Minibinder design against a Rhodospirillales thioredoxin domain-containing protein

The site on this target, a thioredoxin domain-containing protein from Rhodospirillales, posed a problem of mixed chemistry. Its largely helical surface placed leucine, alanine and glycine among lysines, glutamates and other polar groups, so a binder had to cover nonpolar surface while accommodating charges of both signs.

Target sequence: MKPFIRLLGAVAALFLVSQTAAAADLSYPIDQVLGKPDAPLTVIEYASTTCPHCATFHKTTLPKFKSEWIETGKAKLIYRDFPTGPRGLSVGASMIAHCAGPDRYFGLLALIMEQQDKWMQSQNPLVELKKLAKLAGMGEDKVDDCLKRQDLANAINERAKDGNEKLGVESTPSLIINGKVVPGAIPYDQLDKALKAASK

Starting binder, 79 residues: SEFDDMFEAFEEQMYEFFDENGVSPDEVMDLDPEDAKDYLLDLAEEYGDSSFENMLELIPDDRFEELIDRFIEEYRRRQ

This is the structural model for those sequences.
Amino acid sequence: MKPFIRLLGAVAALFLVSQTAAAADLSYPIDQVLGKPDAPLTVIEYASTTCPHCATFHKTTLPKFKSEWIETGKAKLIYRDFPTGPRGLSVGASMIAHCAGPDRYFGLLALIMEQQDKWMQSQNPLVELKKLAKLAGMGEDKVDDCLKRQDLANAINERAKDGNEKLGVESTPSLIINGKVVPGAIPYDQLDKALKAASK
Amino acid sequence: SEFDDMFEAFEEQMYEFFDENGVSPDEVMDLDPEDAKDYLLDLAEEYGDSSFENMLELIPDDRFEELIDRFIEEYRRRQ
């Protein structure tokens, strides 16, 4: 059963303002949006900061998706963590991106993904992640405080669990486009076709 | 300081970009700090280096001017 239906009286009242558009996708307080909030298409990416295919997707397909669909106002992106091994490192890197704040979240996430091989192959991945965080204005003390936030770690893991149990995500990266799971680090031309079909 | 820490991370990214793409740091020596970000963004696009492009876009323009100004000064001192 979807969590949006669990409270018949109060949940129904809250969703009367927005029910016509949001029935298929879950909403979470830690969701961040890349692009215009009113863009007609929503693409949800389930991915892991430690997944090599996710890094490849962020280096190859995502830049063209951003320029052709997001910057033109045709789509928006929500990134959702789906941690893979090492899970502590996957969650920690994502927590760092979240703690940079909404204005820096996607910029820092992009660096974490695009430089994944460098920081994961390091003798101390946390030191390398802290260097990236400094570019976003996060000093070591702010990163250390960020990594102590059990509430944030729990929110990340609970959203990922829902992605598996409620939306059928089984691998990373996976995209949710118009309620459908599209698994794999798909090339841009395949994403473009799916988005055009969804925009009819 | 927070700026010193940011500069160290910035300097590493700059040299990695130069090394990976065969670009001389001399390319930035004559830039006015106000123009340097746009110049480097164009260069990142020319080399297809989206990681460097994202790093440049992450930094606010006024902070970038301070960082590039110091980068040029430090590079000259090492010569």

All structures and binding outcomes here were computed, and none was tested by experiment.

The starting binder met the target with two helices. From helix 1, M6, A9 and Q13 gathered around target L135, D5 lay against target K134, and E12 and E16 formed salt bridges with target K131 and K118, respectively. From helix 4, S50, S51 and N54 hydrogen-bonded to target E114, M55 spanned target L111 and L135, and L58 rested among target R104, G107, L135 and A136. Each candidate introduced substitutions into the running best binder, initially this design.

Candidate 1. For the binder carrying M6Q, predicted association with the target was favored over the running best. Methionine at this helix 1 position had simply leaned against target L135, whereas glutamine hydrogen-bonded to that residue's backbone. An amide can satisfy an exposed carbonyl near a helix end, which probably accounted for the gain. M6Q was carried forward.

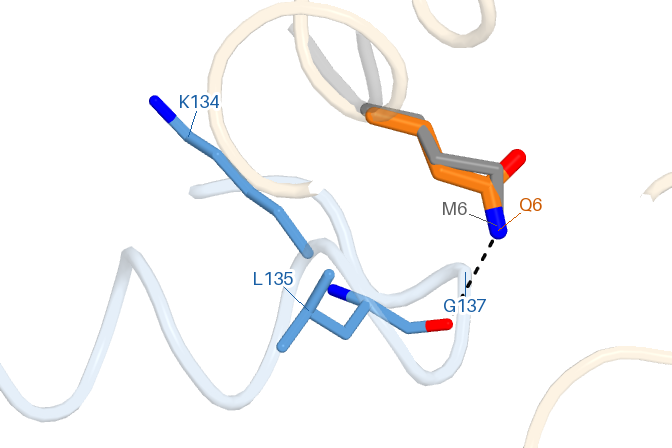
M6Q beside target K134, L135 and G137, with the old side chain gray, the new one orange and target residues blue. Dashes in these pictures mark polar contacts in a single prediction; the text follows the consensus of the predictions, so the two can differ.

Candidate 2. What S50N did to predicted binding was leave it about as it was. In helix 4, asparagine preserved serine's contact with target P63 but gave up the hydrogen bond to target E114. That bond seemed dispensable, perhaps because binder S51 and N54 also engaged the glutamate. Serine stayed.

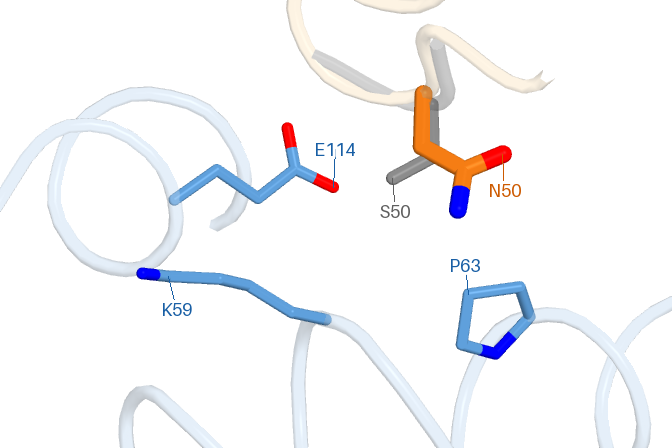
S50N with target K59, P63 and E114.

Candidate 3. Given D5E, the variant was expected to roughly equal the running best in binding the target. The longer acid still lay against target K134 but approached the negative charge of target E140, while binder E2 gained a salt bridge to target K142. Repulsion and attraction may have offset each other, and the substitution was not adopted.

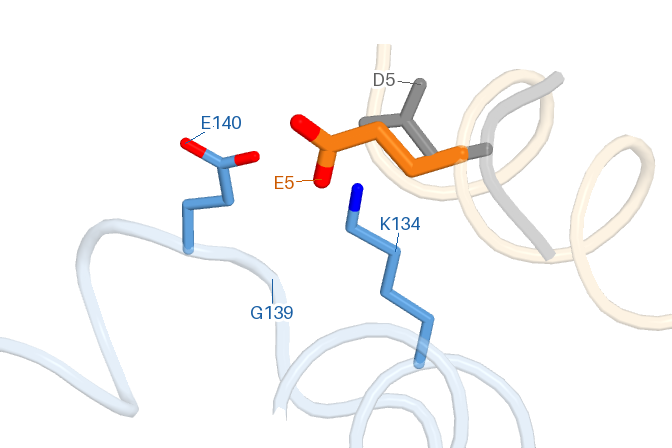
D5E with target K134, G139 and E140.

Candidate 4. The F10M+E12I+E57P+L58M variant was dropped, with far weaker binding predicted. It could not be placed reliably on the target, so its contacts were unknown. The substitutions removed the acids that had paired with target K118 and K131 (binder E12) and target K66 (binder E57), altered two hydrophobic side chains, and put a potentially helix-breaking proline into helix 4. No single change could be blamed.

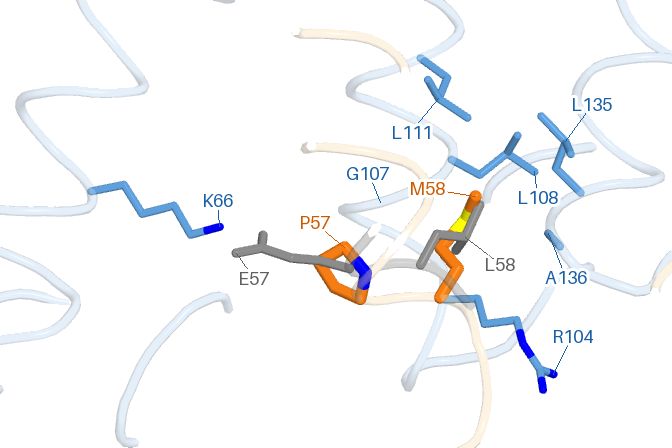
L58M and E57P with target K66, R104, G107, L135 and A136.

Candidate 5. For the binder carrying S51R, modelled association was strongly disfavored relative to the running best. Serine had sat against target E114, making a backbone hydrogen bond there and another bond to target Q115. Arginine merely rested against Q115. Its bulk probably did not suit this close approach of helix 4 to the target, and it was discarded.

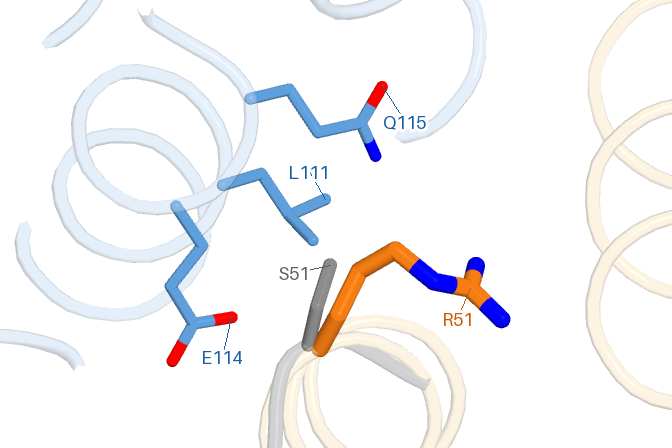
S51R with target L111, E114 and Q115.

Candidate 6. What D5E+S50Q+N54T+E73R did to predicted binding was strengthen it. Binder E5 remained against target K134 and added a hydrogen bond to the backbone of target E140. Q50 traded serine's bond with target E114 for one to the backbone of target K59. T54 preserved the contact with target A110 and the bond to E114 while also reaching target L111, as suits a side chain bearing both a methyl and a hydroxyl. Position 73, in helix 5, made no consistent contact before or after. Elsewhere, binder E2 paired with target K142 and binder Q6 met target K134, while binder S51 lost its hydrogen bonds. Credit could not be assigned, although D5E alone had been neutral. All four substitutions entered the running best.

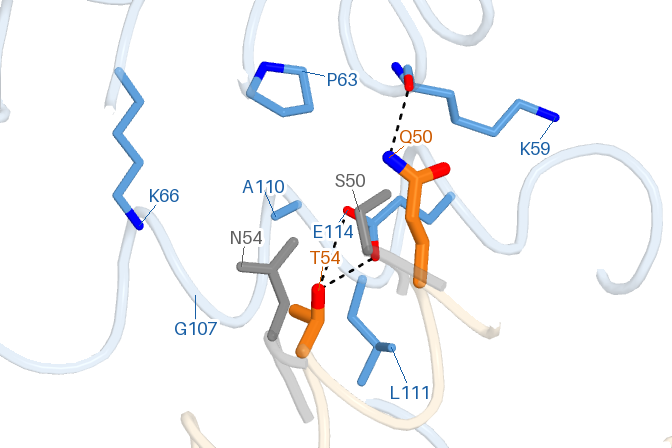
N54T and S50Q with target K59, P63, A110, L111 and E114.

Candidate 7. Given F10T, the variant was expected to fall far short of the running best in binding the target. Phenylalanine had only grazed target L135, yet with threonine no dependable binding arrangement emerged. Direct contacts did not explain the loss. The ring may have supported the binder's own core, holding helix 1 in position, and it was retained.

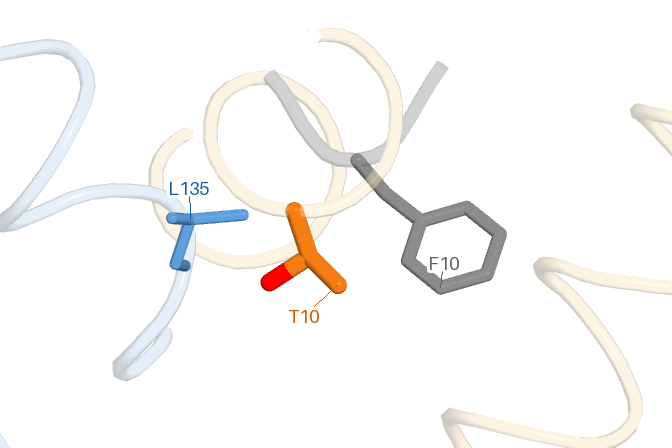
F10T near target L135, with the variant laid onto the earlier design's pose.

Candidate 8. The Q6E variant was set aside, as it was predicted to bind far worse. Glutamine had contacted target K134 and bonded to the backbone of target L135, but glutamate hardly reached either, and binder E2 sat less closely against target K142. Although similar in shape, charged glutamate cannot donate a hydrogen bond and would repel a carbonyl oxygen, a likely cause of the large loss.

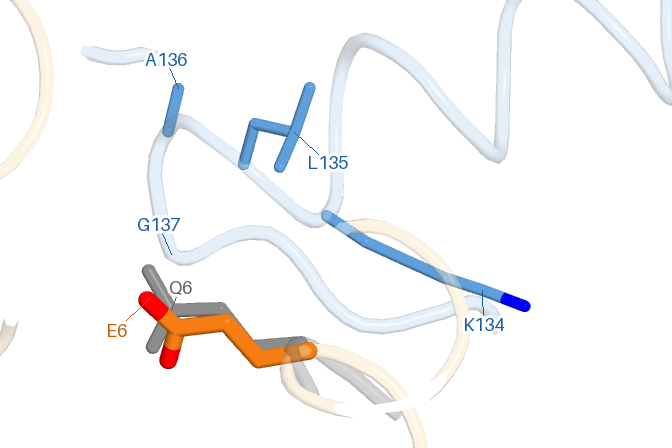
Q6E with target K134, L135, A136 and G137.

Candidate 9. For the binder carrying L58F, computed association was disfavored relative to the running best. Phenylalanine kept all of leucine's partners and added target L108 and L111. However, binder M55 lost target L111, binder T54 lost target A110, and binder E5 lost its bond to target E140. The ring appeared to win its contacts by displacing other parts of the interface, so leucine stayed.

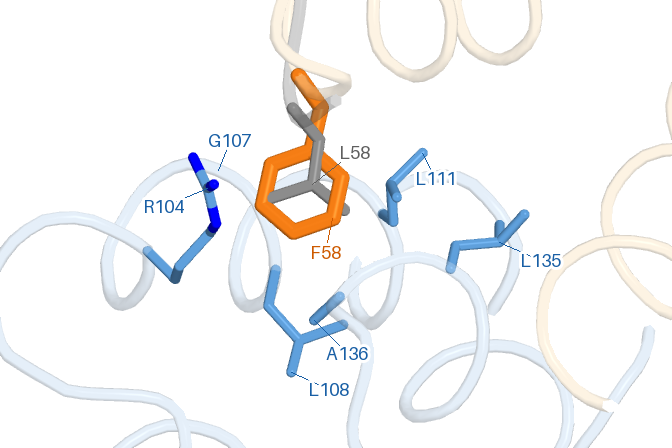
L58F with target R104, G107, L108, L111, L135 and A136.

Candidate 10. What L58V did to modelled binding was weaken it. The shorter valine reached target G107 and A136 but no longer R104 or L135. Binder Q6 also parted from target K134, and binder M55 from target L111. With both a larger and a smaller side chain faring worse, leucine seemed to match the available space and was kept.

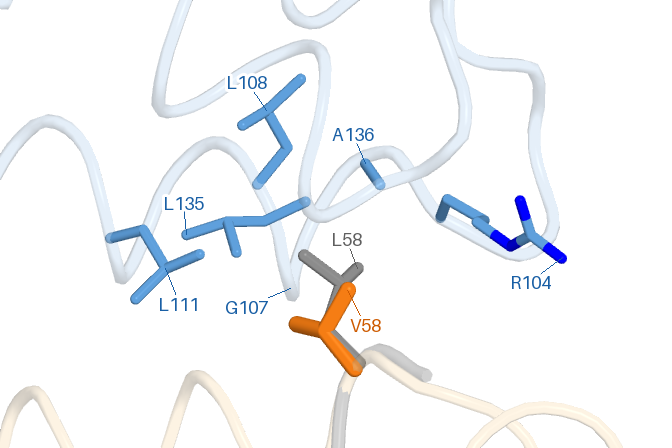
L58V with target R104, G107, L108, L111, L135 and A136.

Candidate 11. Given Q6G, the variant was expected to fall short of the running best in binding the target. Glycine had no side chain to bond to the backbone of target L135 and only skimmed that residue and K134. Other contacts shifted too, with binder Q50 moving its backbone bond from target K59 to H58 and adding a bond to E114. These adjustments apparently could not replace the amide, and glutamine remained.

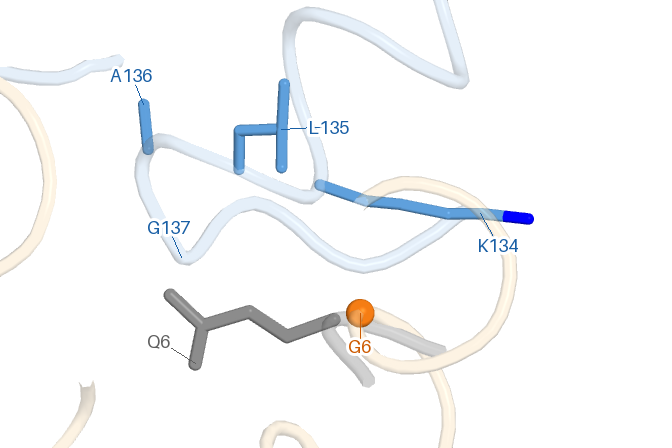
Q6G with target K134, L135, A136 and G137.

Candidate 12. The S51Y variant was passed over, its predicted binding being weaker. Serine by now contacted only target Q115, and tyrosine extended that reach to target L111 and L132. Over in helix 1, however, binder Q13 lost its hydrogen bond to Q115 and binder E12 sat less closely against target K131. As with arginine, added bulk here seemed to disturb the surrounding fit.

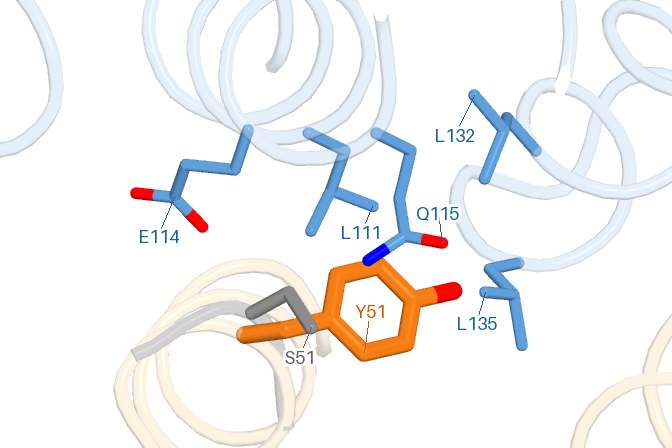
S51Y with target L111, E114, Q115, L132 and L135.

Candidate 13. For the binder carrying Q6L, predicted association was less favorable than for the running best. Leucine lay against target L135 much as the original methionine had, without glutamine's backbone bond or its contact with target K134. Glutamine was kept. It was the only side chain tried here that could donate a hydrogen bond, which plausibly explained its advantage.

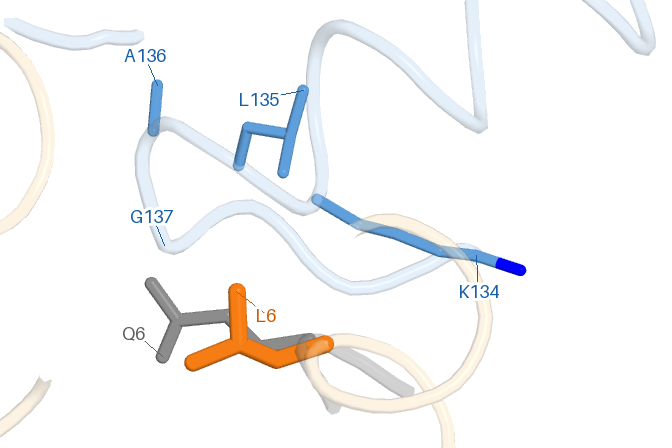
Q6L with target K134, L135, A136 and G137.

Candidate 14. E2D left computed binding essentially as it was. Near the start of helix 1, aspartate maintained the salt bridge to target K142 while losing glutamate's close packing against it. Side-chain length seemed to matter little at this edge of the interface, and the running best was unchanged.

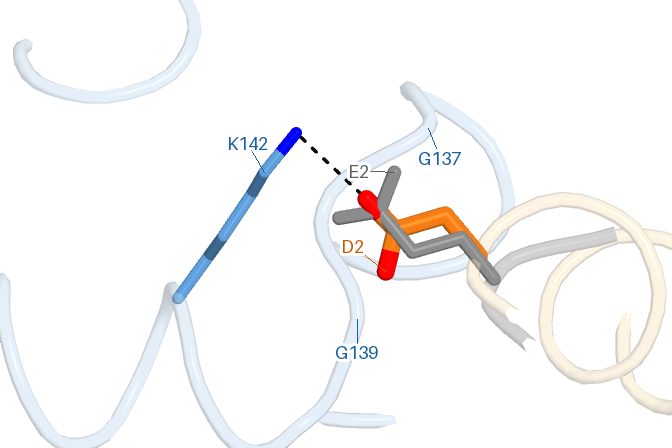
E2D with target G137, G139 and K142.

Candidate 15. Given Q6E+Q50E+T54V+L58F, the variant was expected to bind far more weakly than the running best. No trustworthy model of the complex resulted, and it was discarded. Q6E and L58F had each been harmful alone. In addition, Q50E put an acid at a position facing target E114, and T54V removed the hydroxyl available to bond with that glutamate, but the effects of these two were not isolated.

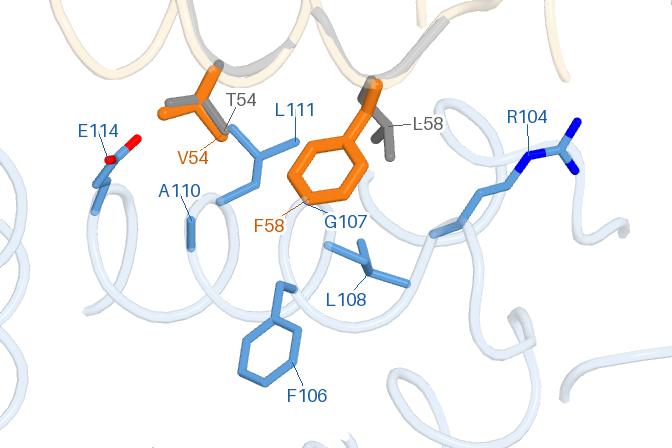
L58F and T54V near target R104, G107, A110, L111 and E114, with the variant laid onto the earlier design's pose.

Candidate 16. The M55H variant was rejected, with much poorer binding predicted. Methionine had bridged target L111 and L135 from helix 4, whereas histidine reached only L135. Helix 1 contacts also changed, bringing binder E5 near the charge of target E140 and loosening binder E12 from target K131. A rigid, polar ring was probably a poor replacement for a flexible, nonpolar chain between two leucines.

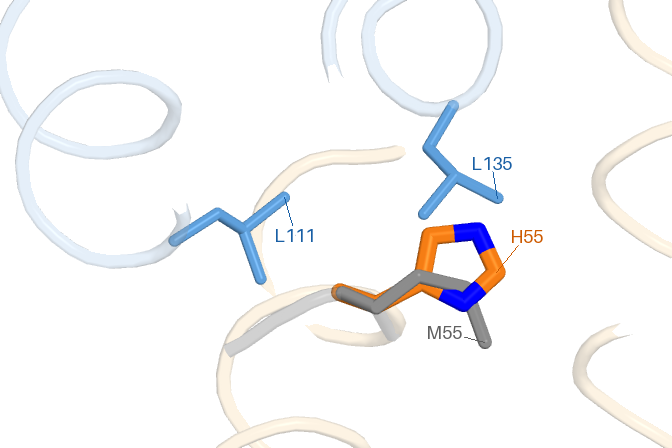
M55H with target L111 and L135.

Candidate 17. For the binder carrying E16Y, modelled association was on par with the running best. The salt bridge to target K118 gave way to a glancing contact from tyrosine. Exposed ion pairs often contribute little because water competes for both partners, which may have been the case here. Glutamate stayed.

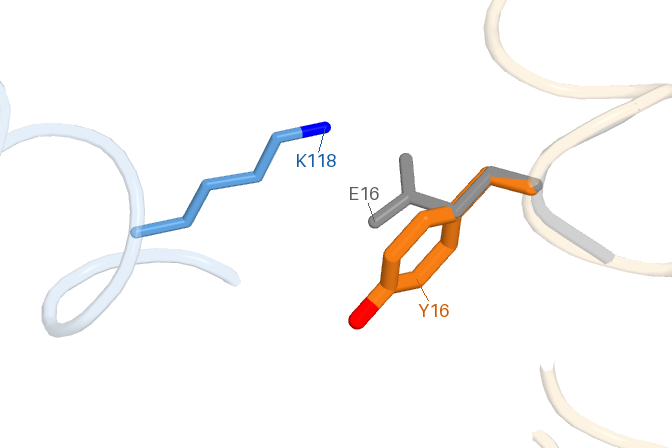
E16Y with target K118.

Candidate 18. What Q50R did to predicted binding was strengthen it. Glutamine had bonded to the backbone of target K59 and lain against K59 and E114. Arginine left K59, settled against target P63 and E114, and formed a salt bridge with the latter. A positive charge on a long side chain likely complemented this glutamate better than the neutral residues tried before it. Q50R was carried forward.

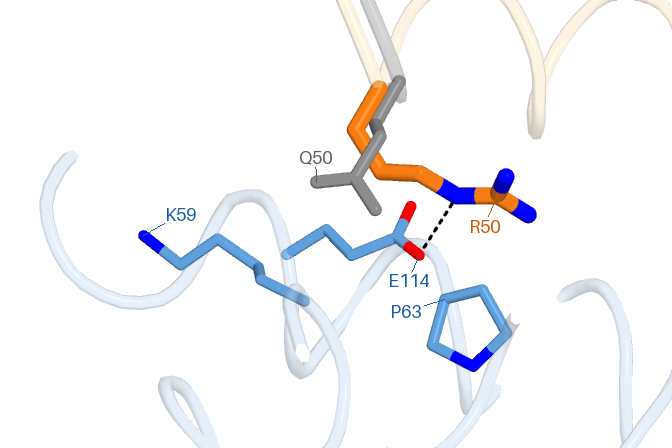
Q50R with target K59, P63 and E114.

Candidate 18 was the best design overall, differing from the start by D5E+M6Q+S50R+N54T+E73R. Its interface was modelled with confidence, and its predicted binding was far better than that of the starting binder.

Final sequence: SEFDEQFEAFEEQMYEFFDENGVSPDEVMDLDPEDAKDYLLDLAEEYGDRSFETMLELIPDDRFEELIDRFIREYRRRQ

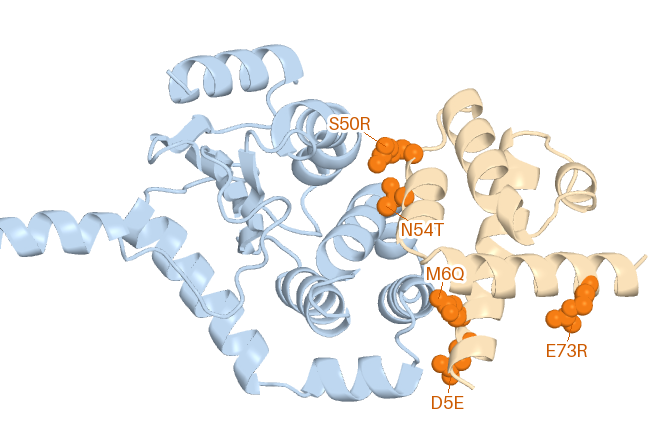
The whole final complex, with the target pale blue, the binder pale orange and side chains that differ from the start as orange spheres.

The predictions favored a closely fitted nonpolar center flanked by specific polar partners. At the center, binder M55 spanned target L111 and L135, and binder L58 filled the space beside target G107 and A136. On one flank, binder position 6 did best with glutamine, apparently as a donor to the backbone of target L135. On the other, binder position 50 did best with arginine paired to target E114, next to a small serine at 51. Binder T54 also bonded to E114, although its benefit was never separated from the substitutions that accompanied it. Phenylalanine at binder position 10 mattered despite minimal target contact, possibly for the fold.

The predictions argued against an acid, a nonpolar side chain or glycine at binder position 6, bulk at 51, a polar ring at 55, a small polar residue at 10, and either enlarging or shortening L58. The peripheral binder acids at 2, 5 and 16 tolerated the single substitutions tried. Extra contacts were no guarantee of better predicted binding, particularly when a larger side chain gained them while its neighbors lost theirs.